Designing a nanobody against RhaS

The nanobody studied here covers a patch of helices and connecting loops on RhaS, an L-rhamnose operon regulatory protein from Bacteroidia. Hydrophobic side chains lie among polar and charged ones on this surface. All structures and effects on binding come from computation, so they are plausible estimates rather than measurements.

Target sequence, possibly one domain of the protein: MFFKKMVEVVKENINNSSFSKDDFAAAMNVSSSLLYKKVKSLTNLSPSEFIKSIRLDFSLELIQMQKYSVTEVSELSGFSSVAYFSTVFRKHYGKSPTQIF

Starting nanobody: EVQLVESGGGLVRAGGSLRLSCAASLRGFSLNSFTIGWFRQDPGKEREFVAAIHWAVSTTSYPDSVKGRFTISKDNARNAVYLQMNNLKPEDTAVYYCAVGFSFSTDPSEYDYWGQGTQVTVSS

The two are predicted to dock like this:
């Protein structure tokens, strides 16, 4: 359904740090305003916040595999900077990435 | 749709204990991406943060007013969160709410789904 496709589309572009809310809307074949309304109603997040949340969930999976450095996890999850990744990760999970390793 | 049901409230004497439960029902959502929080509210006051746990990583937080007395925990099999409240004081009297949000936060505005609340009354 629409929610499952939202997750699939973001995951397909997860390592692309330039993947924007407008790219998301285009990939879903809807206008940016319709995407906002649907994502907000389904998740209570903006499209940009939703992309970030999927990236964070993926980064946790990578950390739990115990195969990657924090820098590698940041890059594979589509974050352009390790510092930014660490900040948003801590806000979401309450711990920094290194505190989970 | 998220549904949250609190239970376990009641009347207890000061120094006593209660265990609150929050049963979560998610449609189309995984609890692994969420934080469960407990908040309490006196009539006419703002909701006060009591405890939070992030489901995926078990991060917890408590304000100083309850630290060492209250413990939040989770049960994956039952999709439930518990608040163990020990050494209760009359100041702990309030309606207690569980809530769900995406980010780990002590701010009630970050929580999108709320239970109905359960009354806890601590007599002197």

Numbering runs sequentially along each chain, not by an antibody scheme. At the start, the binder's CDR1 loop reaches target Phe3, Thr43 and Asp57. CDR2 covers target Leu60, Ile100 and the stretch from His92 to Lys95, while CDR3 meets Asn44, Leu45 and Lys91 to Gly94. Every edit is in the binder, and each variant is built from and compared with the running best.

1. What does I36M + F102G do? The variant performs about the same in silico, so the starting design stays. Binder Ile36 in CDR1 has no lasting target contact, whereas Phe102 in CDR3 rests against target Leu45 and hydrogen-bonds through its backbone to His92. Glycine removes that ring, but the variant cannot be placed reliably on the target, and contacts do not explain the level result.

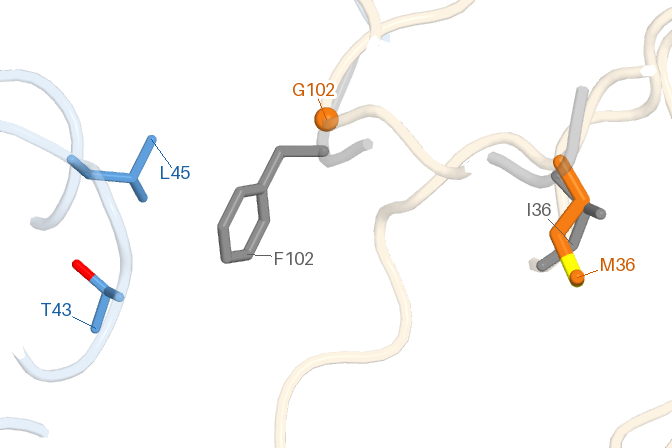
F102G and I36M near target Thr43 and Leu45, with old side chains in gray, new ones in orange and target residues in blue. Only one of the repeated predictions is pictured each time, with dashes for its possible hydrogen bonds; the description keeps to bonds found in a majority of the models.

2. How does G28M + V57I fare? It is predicted to bind more tightly and becomes the running best. In CDR1, Gly28 only grazes target Phe3, while Met28 lies against Leu42. In CDR2, Ile57 keeps the valine's contacts with target Leu60, Tyr93 and Ile100. Both edits add nonpolar bulk beside hydrophobic residues, which may bury more surface, though neither can be credited alone.

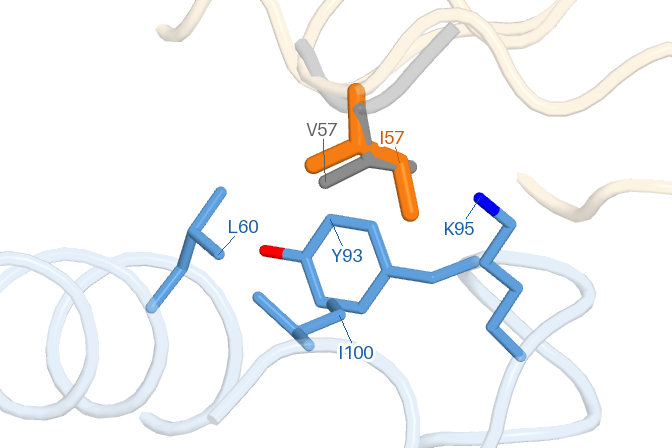
V57I with target Leu60, Tyr93, Lys95 and Ile100.

3. What comes of F104Y + D112N in CDR3? The pair underperforms in silico and is dropped. Binder Phe104 lies over target Tyr93 and Gly94, with a backbone-to-backbone hydrogen bond to His92, and Asp112 hydrogen-bonds to target Asn44. The edits add a hydroxyl and remove a charge. With no dependable arrangement predicted for the variant, it is unclear which change costs more.

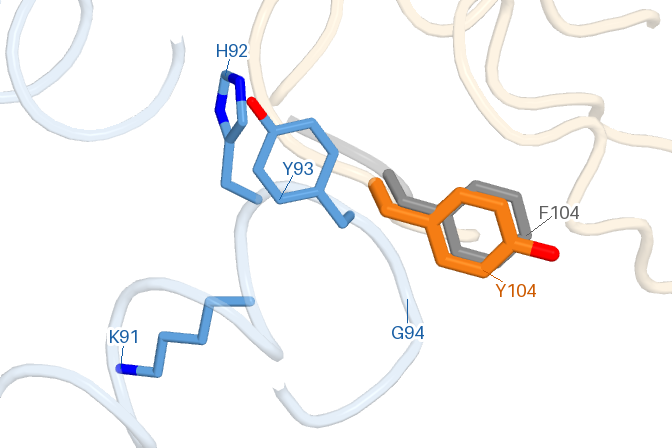
F104Y with target Lys91, His92, Tyr93 and Gly94.

4. What happens with H54Y + F102V? This variant is predicted to bind much more weakly and is set aside. Binder His54 in CDR2 hydrogen-bonds to the backbone of target His92 and touches Tyr93, while Phe102 contacts Leu45 and His92. The new complex is too uncertain to read. Tyrosine may crowd position 54, but the smaller valine could also contribute.

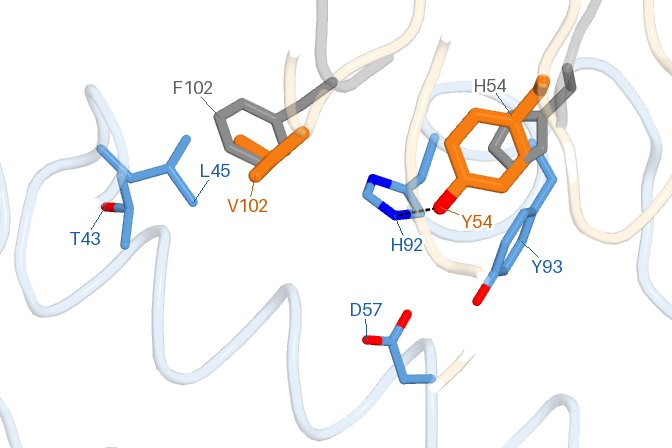
F102V and H54Y with target Thr43, Leu45, Asp57, His92 and Tyr93.

5. Where does L31I + S33A in CDR1 lead? Predicted binding is weaker, and the running best stands. Binder Leu31 touches target Ile54, and Ser33 only brushes Asp57, His92 and Tyr93. Isoleucine branches closer to the backbone and alanine lacks a hydroxyl, so either might unsettle the loop. No clear binding position emerges to check this against.

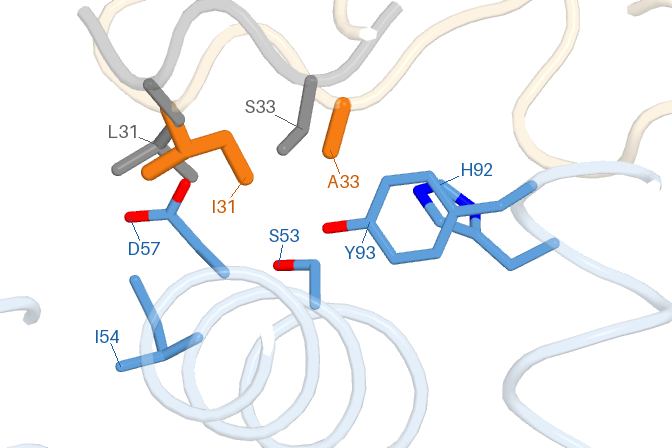
L31I and S33A with target Ser53, Ile54, Asp57, His92 and Tyr93.

6. What does H54N do on its own? It outperforms the running best by a wide margin in silico and replaces it. Like histidine, Asn54 hydrogen-bonds to the backbone of target His92 and touches Tyr93. Elsewhere, binder Phe29 gains contact with target Leu45 and Phe50, and Val2 reaches target Asn44 as Asp112 leaves it. The compact amide plausibly keeps the bond while letting the binder settle into a closer fit.

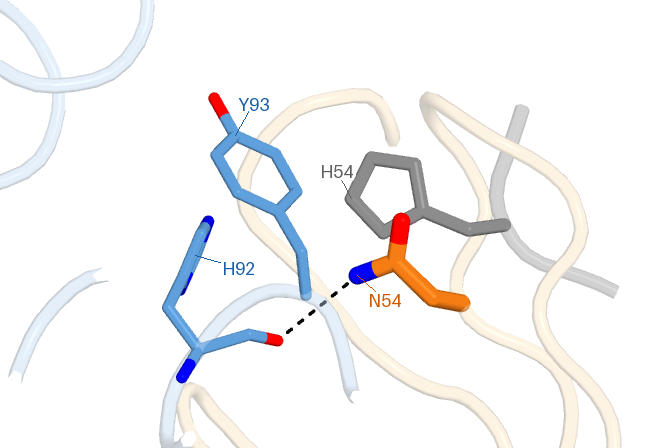
H54N with target His92 and Tyr93.

7. How does Y113F in CDR3 compare? It is predicted to bind far more weakly and is not kept. Either ring touches target Asn44, so the direct contact does not explain the loss. However, binder Val2 loses Asn44 and Phe34 loses both Asn44 and Leu45, while Asp112 regains its bond to Asn44. The tyrosine's polar tip may help keep this part of the interface in position.

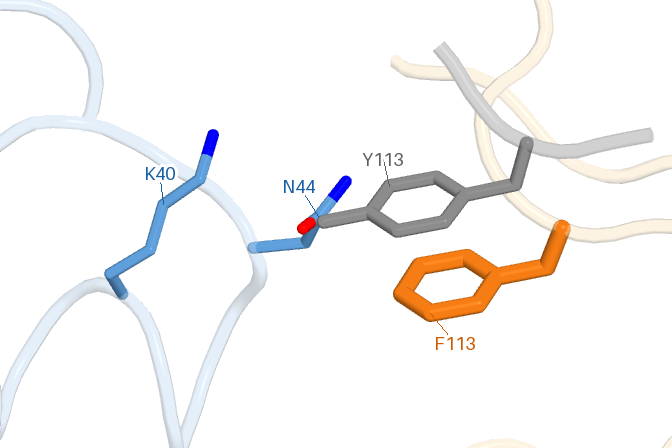
Y113F with target Lys40 and Asn44.

8. What is the effect of S103L + F104Y? The variant underperforms heavily in silico and is discarded. In CDR3, Ser103 touches target Lys91, and Phe104 bonds backbone to backbone with that lysine while covering Tyr93 and Gly94. Both replacements are larger and might disturb this close approach, but the prediction offers no trustworthy placement to show it.

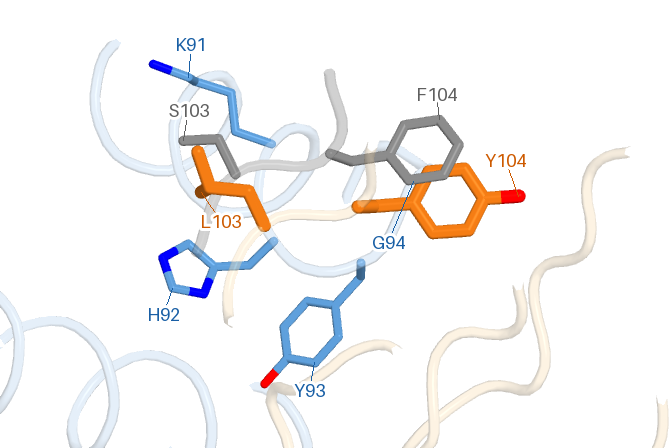
F104Y and S103L with target Lys91, His92, Tyr93 and Gly94.

9. What follows from N32P + Y113K? Predicted binding is essentially unchanged, so the running best stays. In CDR1, Asn32 skims target His92, whereas Pro32 meets Asp57. Lys113 retains the contact with target Asn44. CDR1 also rearranges: Phe29 leaves target Phe3, Thr43 and Leu45, Ser30 and Leu31 take over Phe3 and Thr43, and Ser33 hydrogen-bonds to His92. These exchanges may cancel out, and lysine, like tyrosine, offers a polar tip.

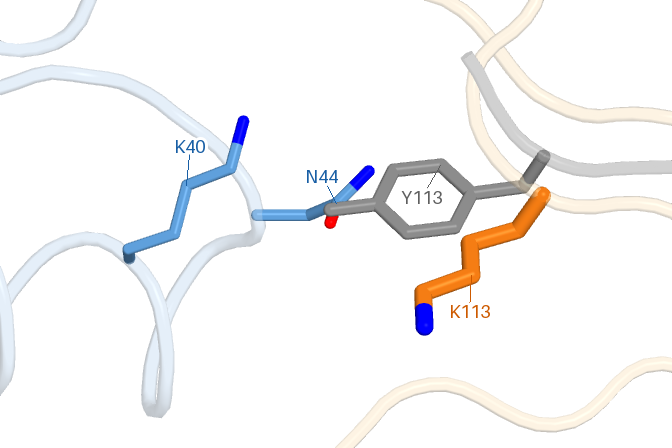
Y113K with target Lys40 and Asn44.

10. How does F29L + S33H in CDR1 turn out? The pair is predicted to bind more tightly and is carried forward. Leu29 keeps the phenylalanine's contacts with target Phe3, Thr43, Leu45 and Phe50, and His33 rests against Asp57, where serine made only glancing contacts nearby. Binder Arg27 and Met28 gain hydrogen bonds to the backbones of target Ser41 and Leu42, respectively, although Phe34 loses Asn44. Together, the edits seem to seat the loop more snugly.

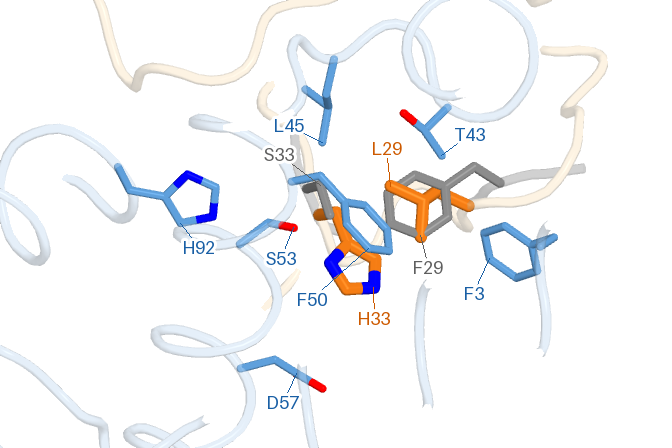
F29L and S33H with target Phe3, Thr43, Leu45, Phe50, Ser53, Asp57 and His92.

11. What does F34S + D112S bring? It is predicted to bind much more weakly and is left behind. Binder Phe34 in CDR1 leans on target Leu45, and Asp112 now sits near the like-charged target Glu49. Neither serine holds a stable target contact. Binder His33 gains a hydrogen bond to Asp57, but Arg27 loses one to Ser41. The lost hydrophobic contact may outweigh any relief of charge repulsion.

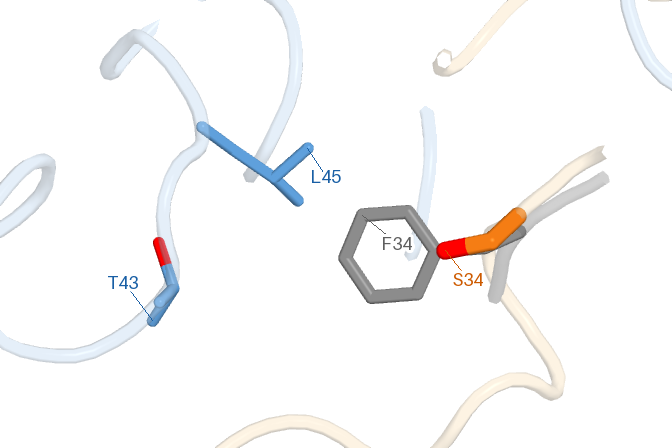
F34S with target Thr43 and Leu45.

12. What happens when N54L is made alone? The variant falls far below the running best in silico and is rejected. Leucine is close to asparagine in size, but its side chain cannot hydrogen-bond to the backbone of target His92. The variant has no well-defined place on the target, yet the comparison suggests that polarity matters here as well as size.

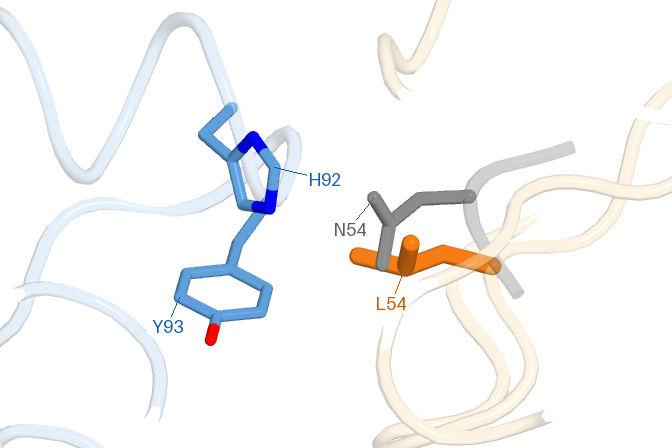
N54L with target His92 and Tyr93.

13. How does F34I + T59N perform? Predicted binding is much weaker, and the running best holds. Ile34 fails to keep the phenylalanine's contact with target Leu45. In CDR2, Thr59 hydrogen-bonds to the backbone of target Tyr93 and touches Gly94 and Lys95, while Asn59 moves the bond to Gly94 and still touches Lys95. Binder Leu29 also loses Phe3, Thr43 and Phe50, so the harm may spread through CDR1, whichever edit starts it.

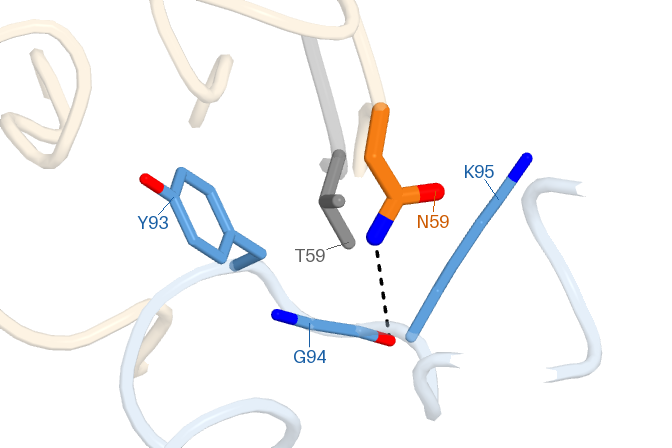
T59N with target Tyr93, Gly94 and Lys95.

14. What about T59I alone? It underperforms in silico and is not adopted. Ile59 still touches target Lys95 but gives up the Gly94 contact and the hydrogen bond to the Tyr93 backbone. Binder His33 also loses Asp57, and Ile57 loses Lys95. Isoleucine branches as threonine does, so the missing hydroxyl is a likely cause.

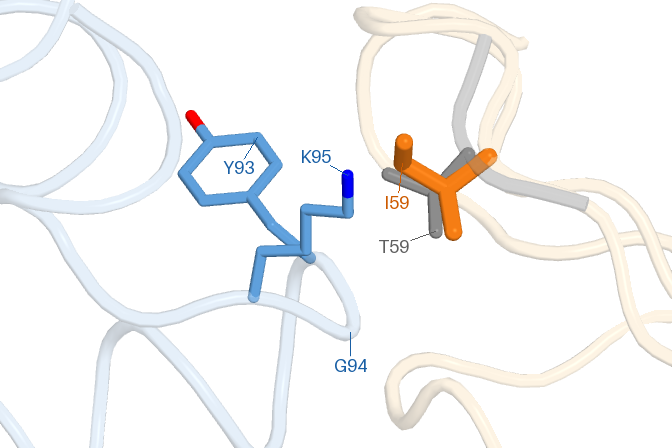
T59I with target Tyr93, Gly94 and Lys95.

15. What results from M28G + N54S? The variant is predicted to bind more weakly and is dropped. Met28 lies against target Phe3 and Leu42 and bonds to the Leu42 backbone, whereas glycine only grazes both. Ser54 keeps the Tyr93 contact but appears too short to bond to the His92 backbone. Binder Arg27 and Phe104 also lose hydrogen bonds to Ser41 and His92, respectively. Either edit could account for the decline.

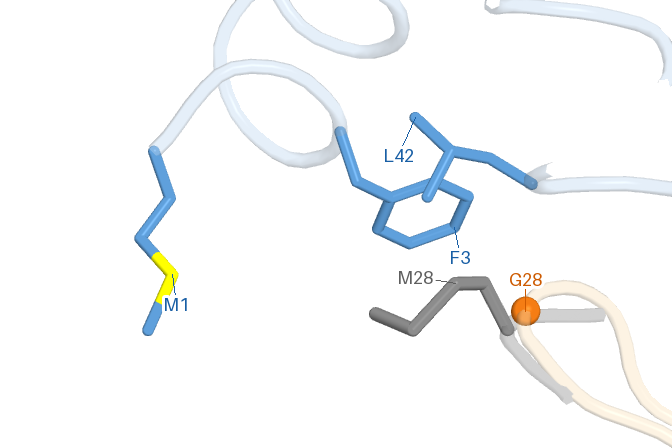
M28G with target Met1, Phe3 and Leu42.

16. What does T59S change? The variant is about level in silico, and threonine is retained. Ser59 preserves the hydrogen bond to the backbone of target Tyr93 while losing the contacts with Gly94 and Lys95. Set beside the isoleucine and asparagine variants, this suggests that a well-placed hydroxyl matters more than the methyl group.

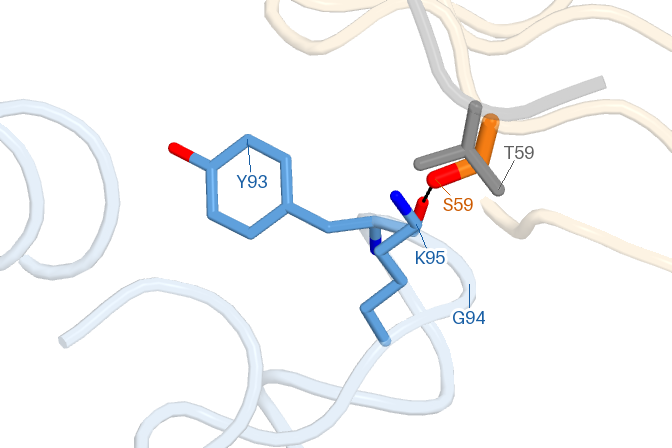
T59S with target Tyr93, Gly94 and Lys95.

17. How does N54H + F104W fare? It is predicted to bind far more weakly and is not kept. The edits enlarge binder Asn54, which bonds to the target His92 backbone, and Phe104, which pairs with the backbone of Lys91 and His92. The new contacts cannot be predicted with confidence. Histidine has already fared much worse than asparagine, so the tryptophan's share of the loss is unknown.

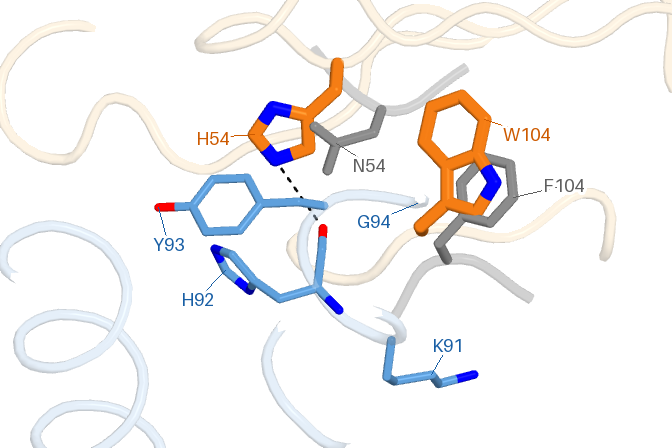
F104W and N54H with target Lys91, His92, Tyr93 and Gly94.

The best design overall is variant 10, which carries G28M + F29L + S33H + H54N + V57I. It has a confidently modelled interface and is predicted to bind much more tightly than the starting nanobody.

Final nanobody: EVQLVESGGGLVRAGGSLRLSCAASLRMLSLNHFTIGWFRQDPGKEREFVAAINWAISTTSYPDSVKGRFTISKDNARNAVYLQMNNLKPEDTAVYYCAVGFSFSTDPSEYDYWGQGTQVTVSS

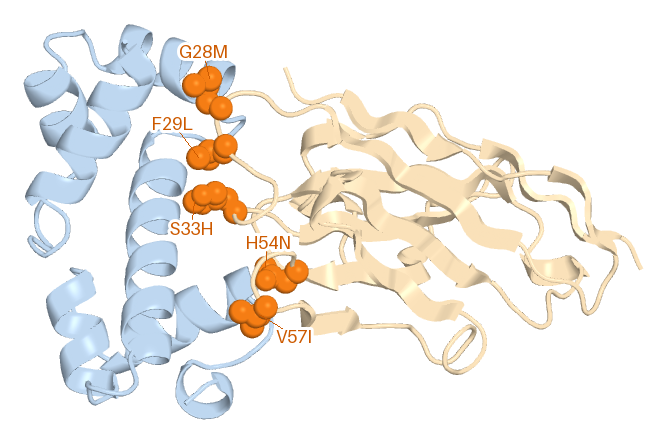
The whole final complex, with the target in pale blue, the binder in pale orange and side chains that differ from the start as orange spheres.

On this target, the predictions favor hydrogen bonds to the backbone from Lys91 to Tyr93. The clearest preferences are a compact amide, asparagine, at binder position 54 and a small hydroxyl side chain, threonine or serine, at 59. Binder Phe102 and Phe104 add backbone bonds along the same stretch. Every variant with a larger ring at 104 underperforms, though each carries another edit too.

The predictions also favor nonpolar side chains over the target's hydrophobic patches: binder Met28 and Leu29 around Phe3, Leu42 and Phe50, Phe34 on Leu45, and Ile57 on Leu60 and Tyr93. Binder His33 fits beside target Asp57. These preferences all rest on paired edits and are less certain. Beside target Asn44, binder position 113 appears to need a polar tip, as tyrosine provides.

The predictions argue against leucine or histidine at 54, isoleucine at 59 and phenylalanine at 113, and more tentatively against shrinking the side chain at 28 or 34.